The target was a DUF7768 domain-containing protein.

Target sequence: MSVWHRGGAAGFIPAARKENKLAYICSPYRGNAYKRIRNIAYARHITRVALELGYTPIATHLYLPQILNDDIPAQRRRGLKAGKDILNTCGTIIIGAKYGISEGMASEIEAATGKDTIIII

Starting nanobody, numbered sequentially along the chain: QVQLQESGGGLVQAGGSLTLSCAVSGLTFSTSAMGWFRQAPGKEREFVAAIIVIIDSTYYTDSVKGRFTISRDNAKNTVFLQMNSLKPEDTAVYYCAALTGTIFNLRDIEGSFDYWGQGTQVTVSS

Modelled complex:
Amino acid sequence: MSVWHRGGAAGFIPAARKENKLAYICSPYRGNAYKRIRNIAYARHITRVALELGYTPIATHLYLPQILNDDIPAQRRRGLKAGKDILNTCGTIIIGAKYGISEGMASEIEAATGKDTIIII
Amino acid sequence: QVQLQESGGGLVQAGGSLTLSCAVSGLTFSTSAMGWFRQAPGKEREFVAAIIVIIDSTYYTDSVKGRFTISRDNAKNTVFLQMNSLKPEDTAVYYCAALTGTIFNLRDIEGSFDYWGQGTQVTVSS
Repeated sequence: MSVWHRGGAAGFIPAARKENKLAYICSPYRGNAYKRIRNIAYARHITRVALELGYTPIATHLYLPQILNDDIPAQRRRGLKAGKDILNTCGTIIIGAKYGISEGMASEIEAATGKDTIIII
Repeated sequence: QVQLQESGGGLVQAGGSLTLSCAVSGLTFSTSAMGWFRQAPGKEREFVAAIIVIIDSTYYTDSVKGRFTISRDNAKNTVFLQMNSLKPEDTAVYYCAALTGTIFNLRDIEGSFDYWGQGTQVTVSS
């Protein structure tokens, strides 16, 4: 079925395509208890900004640590791999730079080479 | 009032070097990013280089990579553009720009900047 067929189809108007702009949220997570609270709040803030900019944000560090223990190396590696798999499906990376670029963030930014990039300072 | 003032432009022979500087005055808070743009006669203004202050990250348009270096004086709100191996196609009015907001969009670099200088002419002769 083609939406572009002409020929007297009354009322045919090309549907406005809602582009689902998947955006990977890149911001820090690890640290002591204080830093983890700060970093989670910041990730929520960046996610909200992404929504306001019209993106569909995916912030894996807001949910994967509820399932995997980031303090166990094998589980951290699995979480990082899952995050990179999701990053690979996103057309955009949104980087929260307020607290600097961690080693994990730098790895994700390198993996995002060629993607659309927004830096929130 | 916030003002950006470029200096260091002039006439130089191909293969030569110039250093542009840009001083920011009238600003009571730090800039988030600073950048350089250029506009050749009959062309639209194009991005040249930018530096994101807090992460000390730099970005360059492809045609200047390896030849131009953007840097910043942390003690002053001053940004520099070191231009080496200059070519006639580098001839343009060079504009300094500053971002005081919080969003730097690499897909719309020019639209990210809030303040602009008046420009300085760089002319590269054959």

All structures here were computed, and every statement about binding was inferred from them rather than measured.

## Round 1: I52T/R107K

The replacements I52T in CDR2 and R107K in CDR3 made predicted binding much weaker than in the starting design. Binder Ile52 had rested against target Ile121, while binder Arg107 had formed a salt bridge with target Asp116. The variant could not be placed reliably on the target. Threonine offers less nonpolar surface, whereas lysine keeps the charge, so I52T seemed the likelier cause, though neither was tested alone.

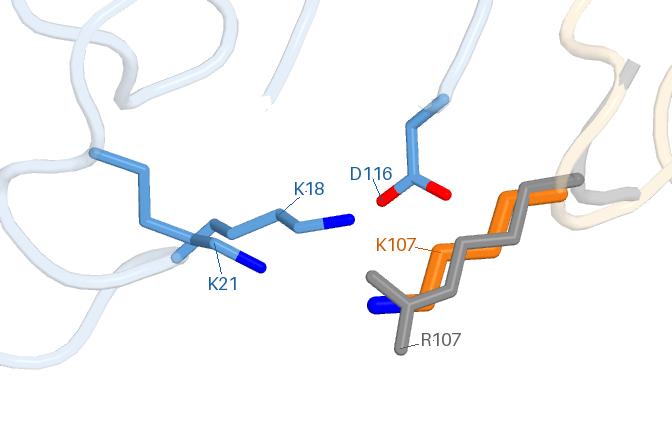
R107K near target Lys18, Lys21 and Asp116, with the old side chain gray, the new one orange and target residues blue. Here and below, any dashes link polar atoms that lie close in one sampled model; the text goes by what most predictions agree on, which may be fewer bonds.

## Round 2: T102W/I103W

With T102W/I103W in CDR3, predicted binding was far weaker. Binder Thr102 had shared a backbone hydrogen bond with target Ile121, and binder Ile103 had contacted target Leu53. No dependable binding arrangement emerged, perhaps because adjacent tryptophans were too bulky for a segment lying so close to the target's backbone.

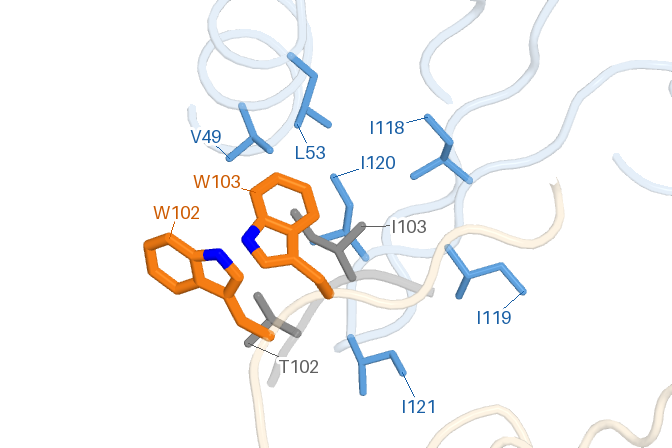
T102W/I103W laid onto the earlier design's pose, near target Val49, Leu53 and Ile118 to Ile121.

## Round 3: Y59Q

The single CDR2 replacement Y59Q weakened predicted binding greatly. Binder Tyr59 had lain against target Ile119, and with glutamine there the nanobody's position became uncertain. This suggested that the starting design relied on the aromatic ring to cover that hydrophobic strand residue.

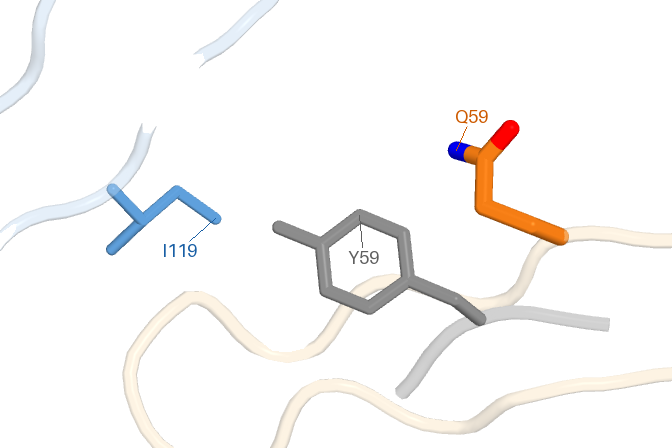
Y59Q beside target Ile119.

## Round 4: T102D/N105D

T102D/N105D gave weaker predicted binding. Binder Thr102 had bonded to the backbone of target Ile121, and binder Asn105 had leaned on target Ile118. The variant's contacts could not be assigned with confidence. Stripping water from charged aspartates is costly, and these nonpolar neighbours probably offered little in return.

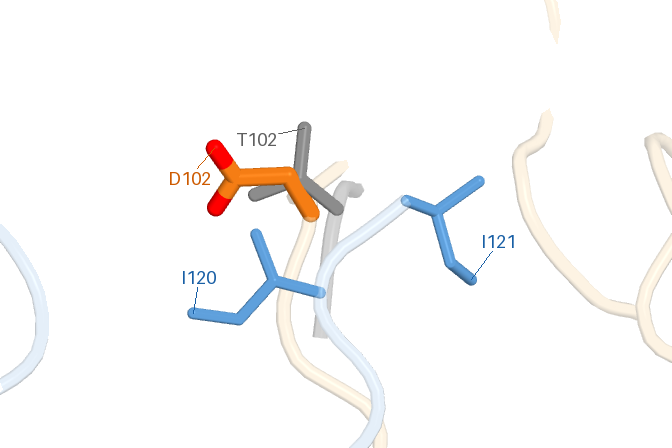
T102D near target Ile120 and Ile121.

## Round 5: I103T/F104Y

After I103T/F104Y, the nanobody was predicted to bind much more weakly. Binder Ile103 had met target Leu53, while binder Phe104 had both touched target Ile119 and hydrogen-bonded to its backbone. The variant had no trustworthy placement. Each replacement brought a hydroxyl into hydrophobic surroundings, so either may have contributed.

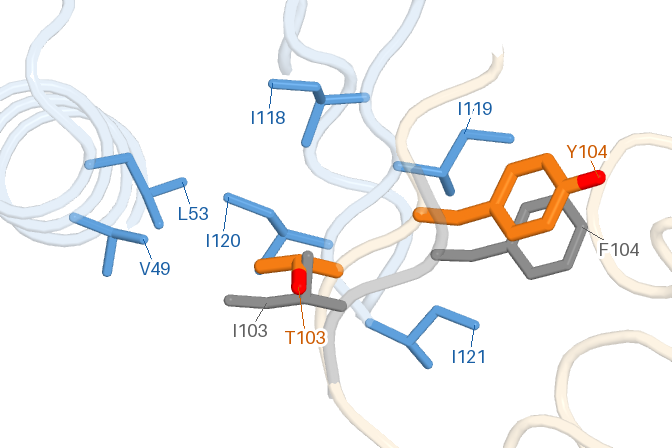
I103T/F104Y with target Val49, Leu53 and Ile118 to Ile121.

## Round 6: I103V/L106Y

Combining I103V with L106Y left predicted binding far weaker, and the starting design remained the current lead. Binder Leu106 had sat against target Thr117 and bonded to its backbone. No clear bound arrangement was found for the variant. The shorter valine may have lost its reach to target Leu53, or the tyrosine may have fitted poorly.

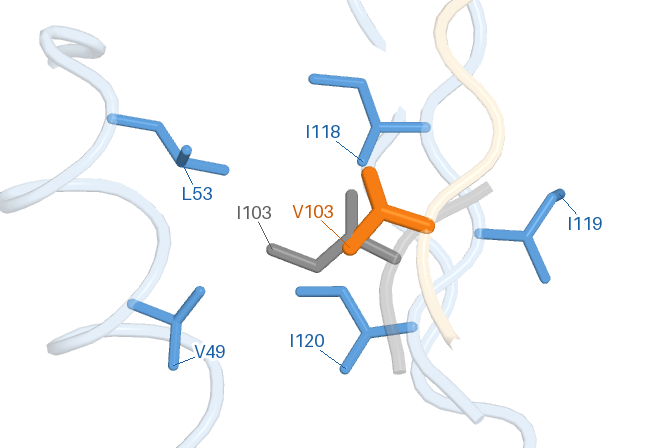
I103V near target Val49, Leu53 and Ile118 to Ile120.

## Round 7: L106F

L106F strengthened predicted binding, and this variant became the current lead. Binder Phe106 kept leucine's side-chain contact and backbone hydrogen bond with target Thr117, and also reached target Ile119. Binder Ile52 gained contact with that same isoleucine, while binder Phe104 ceased to pack against it.

The larger nonpolar ring probably covered the strand better. Ring size alone was therefore unlikely to explain round 6, which left the tyrosine hydroxyl or I103V as possible causes.

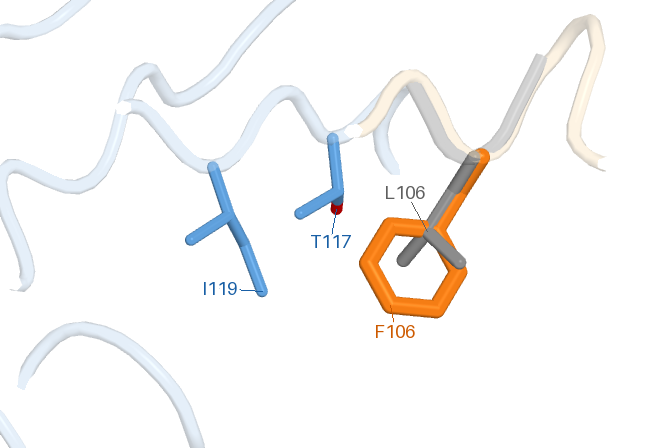
L106F beside target Thr117 and Ile119.

## Round 8: S57F/N105R

Adding S57F/N105R made predicted binding stronger, and both replacements joined L106F in the current lead. Binder Ser57 in CDR2 had lacked a consistent partner, but Phe57 settled against target Ile119. Binder Arg105 exchanged asparagine's packing against target Ile118 for glancing contacts with target Leu53, Tyr55, Thr117 and Ile118.

Elsewhere, binder Ile103 reached target Ile120, and binder Ser32 lost touch with target Ile121. Added hydrophobic contact was a plausible explanation, but neither replacement could be credited separately.

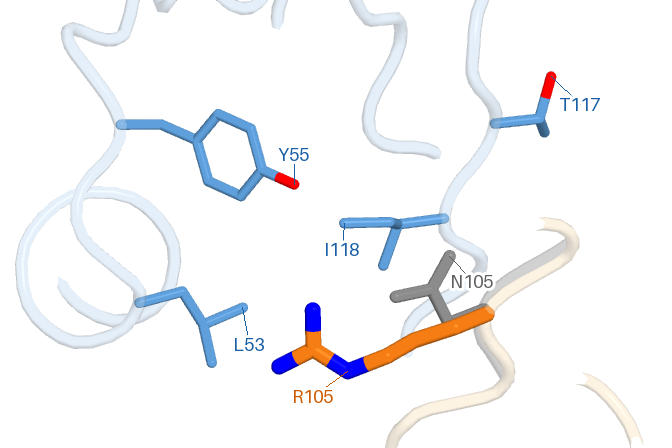
N105R among target Leu53, Tyr55, Thr117 and Ile118.

## Round 9: F104Q/R105S

For F104Q/R105S, predicted binding was much weaker than for the current lead. Binder Gln104 preserved the backbone hydrogen bond to target Ile119, while binder Ser105 only grazed target Thr117 and Ile118.

The nanobody also shifted. Its Ile52 left target Ile121, which its Thr31 and Ile54 now met, and its Ile55 traded target Ala97 and Gly100 for Ile95. The phenylalanine ring may have helped hold the loops in position, although loss of the arginine could also have mattered.

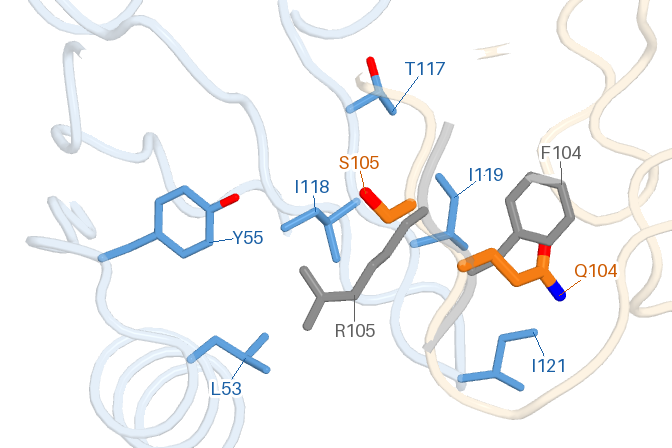
F104Q/R105S with target Leu53, Tyr55, Thr117 to Ile119 and Ile121.

## Round 10: T102I

On its own, T102I produced far weaker predicted binding. Binder Thr102 had made a backbone hydrogen bond with target Ile121, whereas the variant could not be positioned with any certainty. Isoleucine has the same backbone groups, so threonine's small size or hydroxyl probably supported the local loop shape. That reading also fitted the tryptophan and aspartate variants.

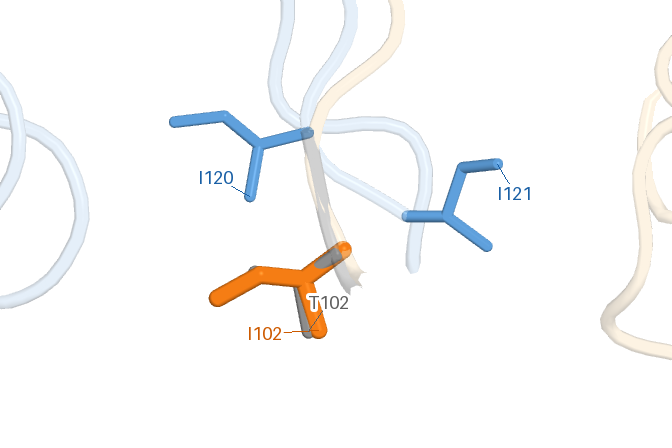
T102I next to target Ile120 and Ile121.

## Round 11: I55L

The CDR2 replacement I55L weakened predicted binding. Like the isoleucine before it, binder Leu55 nestled against target loop residues Ala97, Gly100 and Ile101. The contacts did not explain the difference, though the altered branching may have fitted less closely.

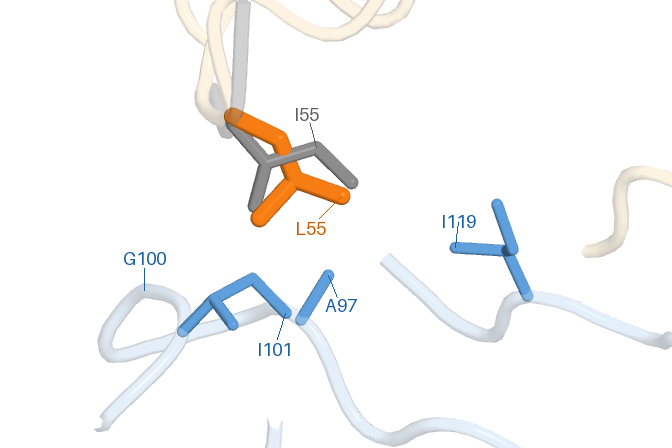
I55L with target Ala97, Gly100, Ile101 and Ile119.

## Round 12: S32R/R107K

With S32R/R107K, predicted binding grew stronger, and both were carried into the current lead. In CDR1, binder Arg32 lay against target Ile121, where serine had no longer made steady contact. Binder Arg107 had by now held only its salt bridge to target Asp116, and Lys107 kept that bridge while also packing against the aspartate.

Long charged side chains contain nonpolar carbon segments, which may have supplied the extra contact. The two effects were not separated, but the result added to the suspicion against I52T in round 1.

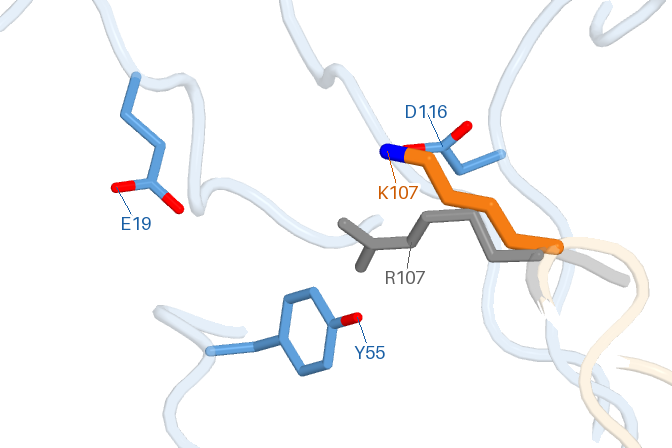
R107K near target Glu19, Tyr55 and Asp116.

## Round 13: A33F/I109P

A33F in CDR1 together with I109P in CDR3 led to much weaker predicted binding. Binder Ala33 had only brushed target Ile121, while Phe33 pressed against target Ile119 and Ile121. Binder position 109 had no regular target partner before or after.

Binder Phe57 and Arg105 gained packing with target Ile101 and Ile118, respectively, but binder Ile54 and Ile55 lost it with target Lys98 and Ala97. The new ring may have displaced CDR2, or proline may have strained CDR3.

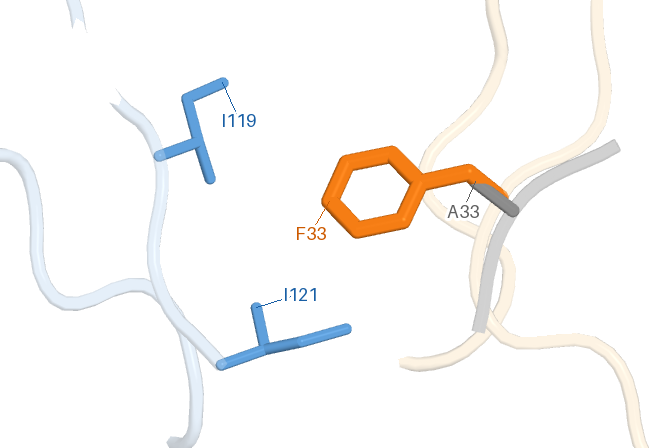
A33F beside target Ile119 and Ile121.

## Round 14: A33F/D56S

When A33F was paired with D56S, predicted binding was weaker than in the current lead. Binder Phe33 again reached target Ile119 and Ile121, and neither aspartate nor serine at binder position 56 engaged the target steadily. These contacts did not account for the loss. The smaller decline hinted that proline had added a penalty in round 13, although D56S might instead have compensated here.

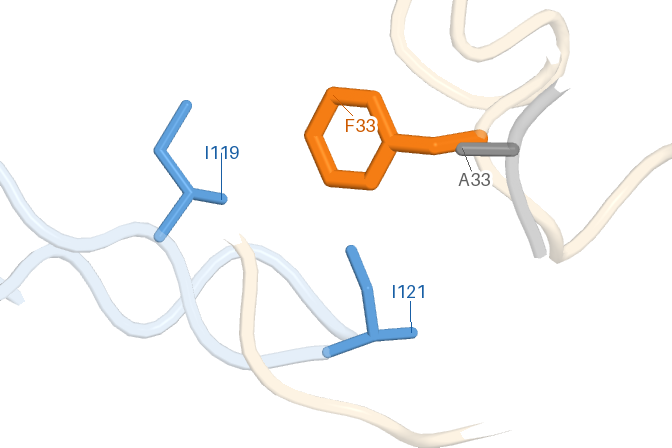
A33F with target Ile119 and Ile121.

## Round 15: I55A/Y59W

The CDR2 pair I55A/Y59W weakened predicted binding sharply. Binder Ile55 had fitted against target Ala97, Gly100 and Ile101, but Ala55 only skimmed Ala97 and Gly100. Binder Tyr59 had no persistent target contact by this stage, and Trp59 made none either. Lost packing against the target loop was the more visible explanation, though tryptophan could have acted indirectly.

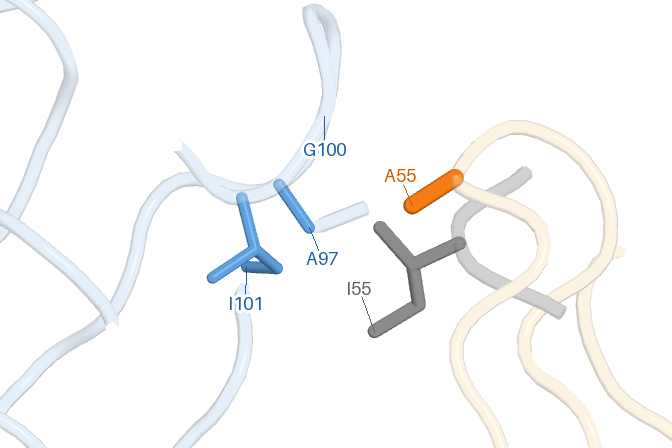
I55A near target Ala97, Gly100 and Ile101.

## Round 16: I55A/I109P

I55A/I109P was predicted to bind far more weakly than the current lead. Of isoleucine's partners in the target loop, binder Ala55 retained only Gly100, and binder position 109 still made no stable contact. Both alanine variants pointed to a need for nonpolar bulk at position 55, but proline may have shared responsibility here.

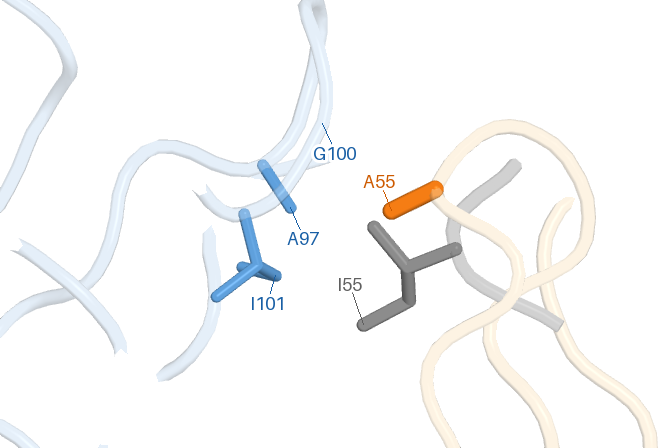
I55A with target Ala97, Gly100 and Ile101.

## The resulting design and the target's preferences

The best design overall came from round 12 and carried S32R/S57F/N105R/L106F/R107K. Its predicted binding was much stronger than that of the starting nanobody, and its interface was modelled with moderate confidence.

Final sequence: QVQLQESGGGLVQAGGSLTLSCAVSGLTFSTRAMGWFRQAPGKEREFVAAIIVIIDFTYYTDSVKGRFTISRDNAKNTVFLQMNSLKPEDTAVYYCAALTGTIFRFKDIEGSFDYWGQGTQVTVSS

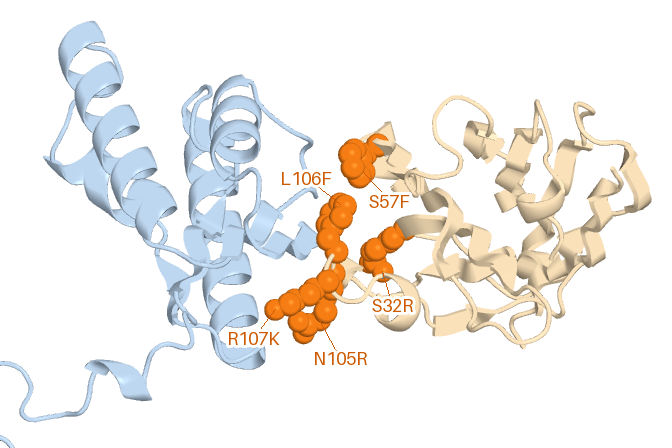
The whole final complex, with the target pale blue, the binder pale orange and the side chains that differ from the start as orange spheres.

The predictions favored a CDR3 running along the target strand, with binder Thr102, Phe104 and Phe106 making backbone hydrogen bonds to target Ile121, Ile119 and Thr117, respectively. Side chains mattered even at these positions: threonine was preferred to isoleucine at 102, and phenylalanine to leucine at 106. Paired replacements gave less direct support for keeping binder Phe104 and the nonpolar Ile103, which faced target Leu53 and Ile120. A positive side chain at binder position 107 complemented target Asp116.

Around this strand, the predictions favored well-fitted hydrophobic cover. Binder Ile52 lay over target Ile119 and Ile121, and the long binder Arg32 also reached Ile121. Binder Ile54 and Ile55 covered the target loop at Ala97, Lys98, Gly100 and Ile101, with isoleucine preferred to leucine at 55. Binder Phe57 and Arg105 helped as a pair, although neither was among the firm contacts of the final model.

The predictions argued against bulky or acidic residues at binder position 102, polar ones at 52, 103 and 104, alanine at 55, phenylalanine at 33 and proline at 109, as well as glutamine at 59 in the starting design. Most of these were tested only in pairs, so their individual costs remained uncertain.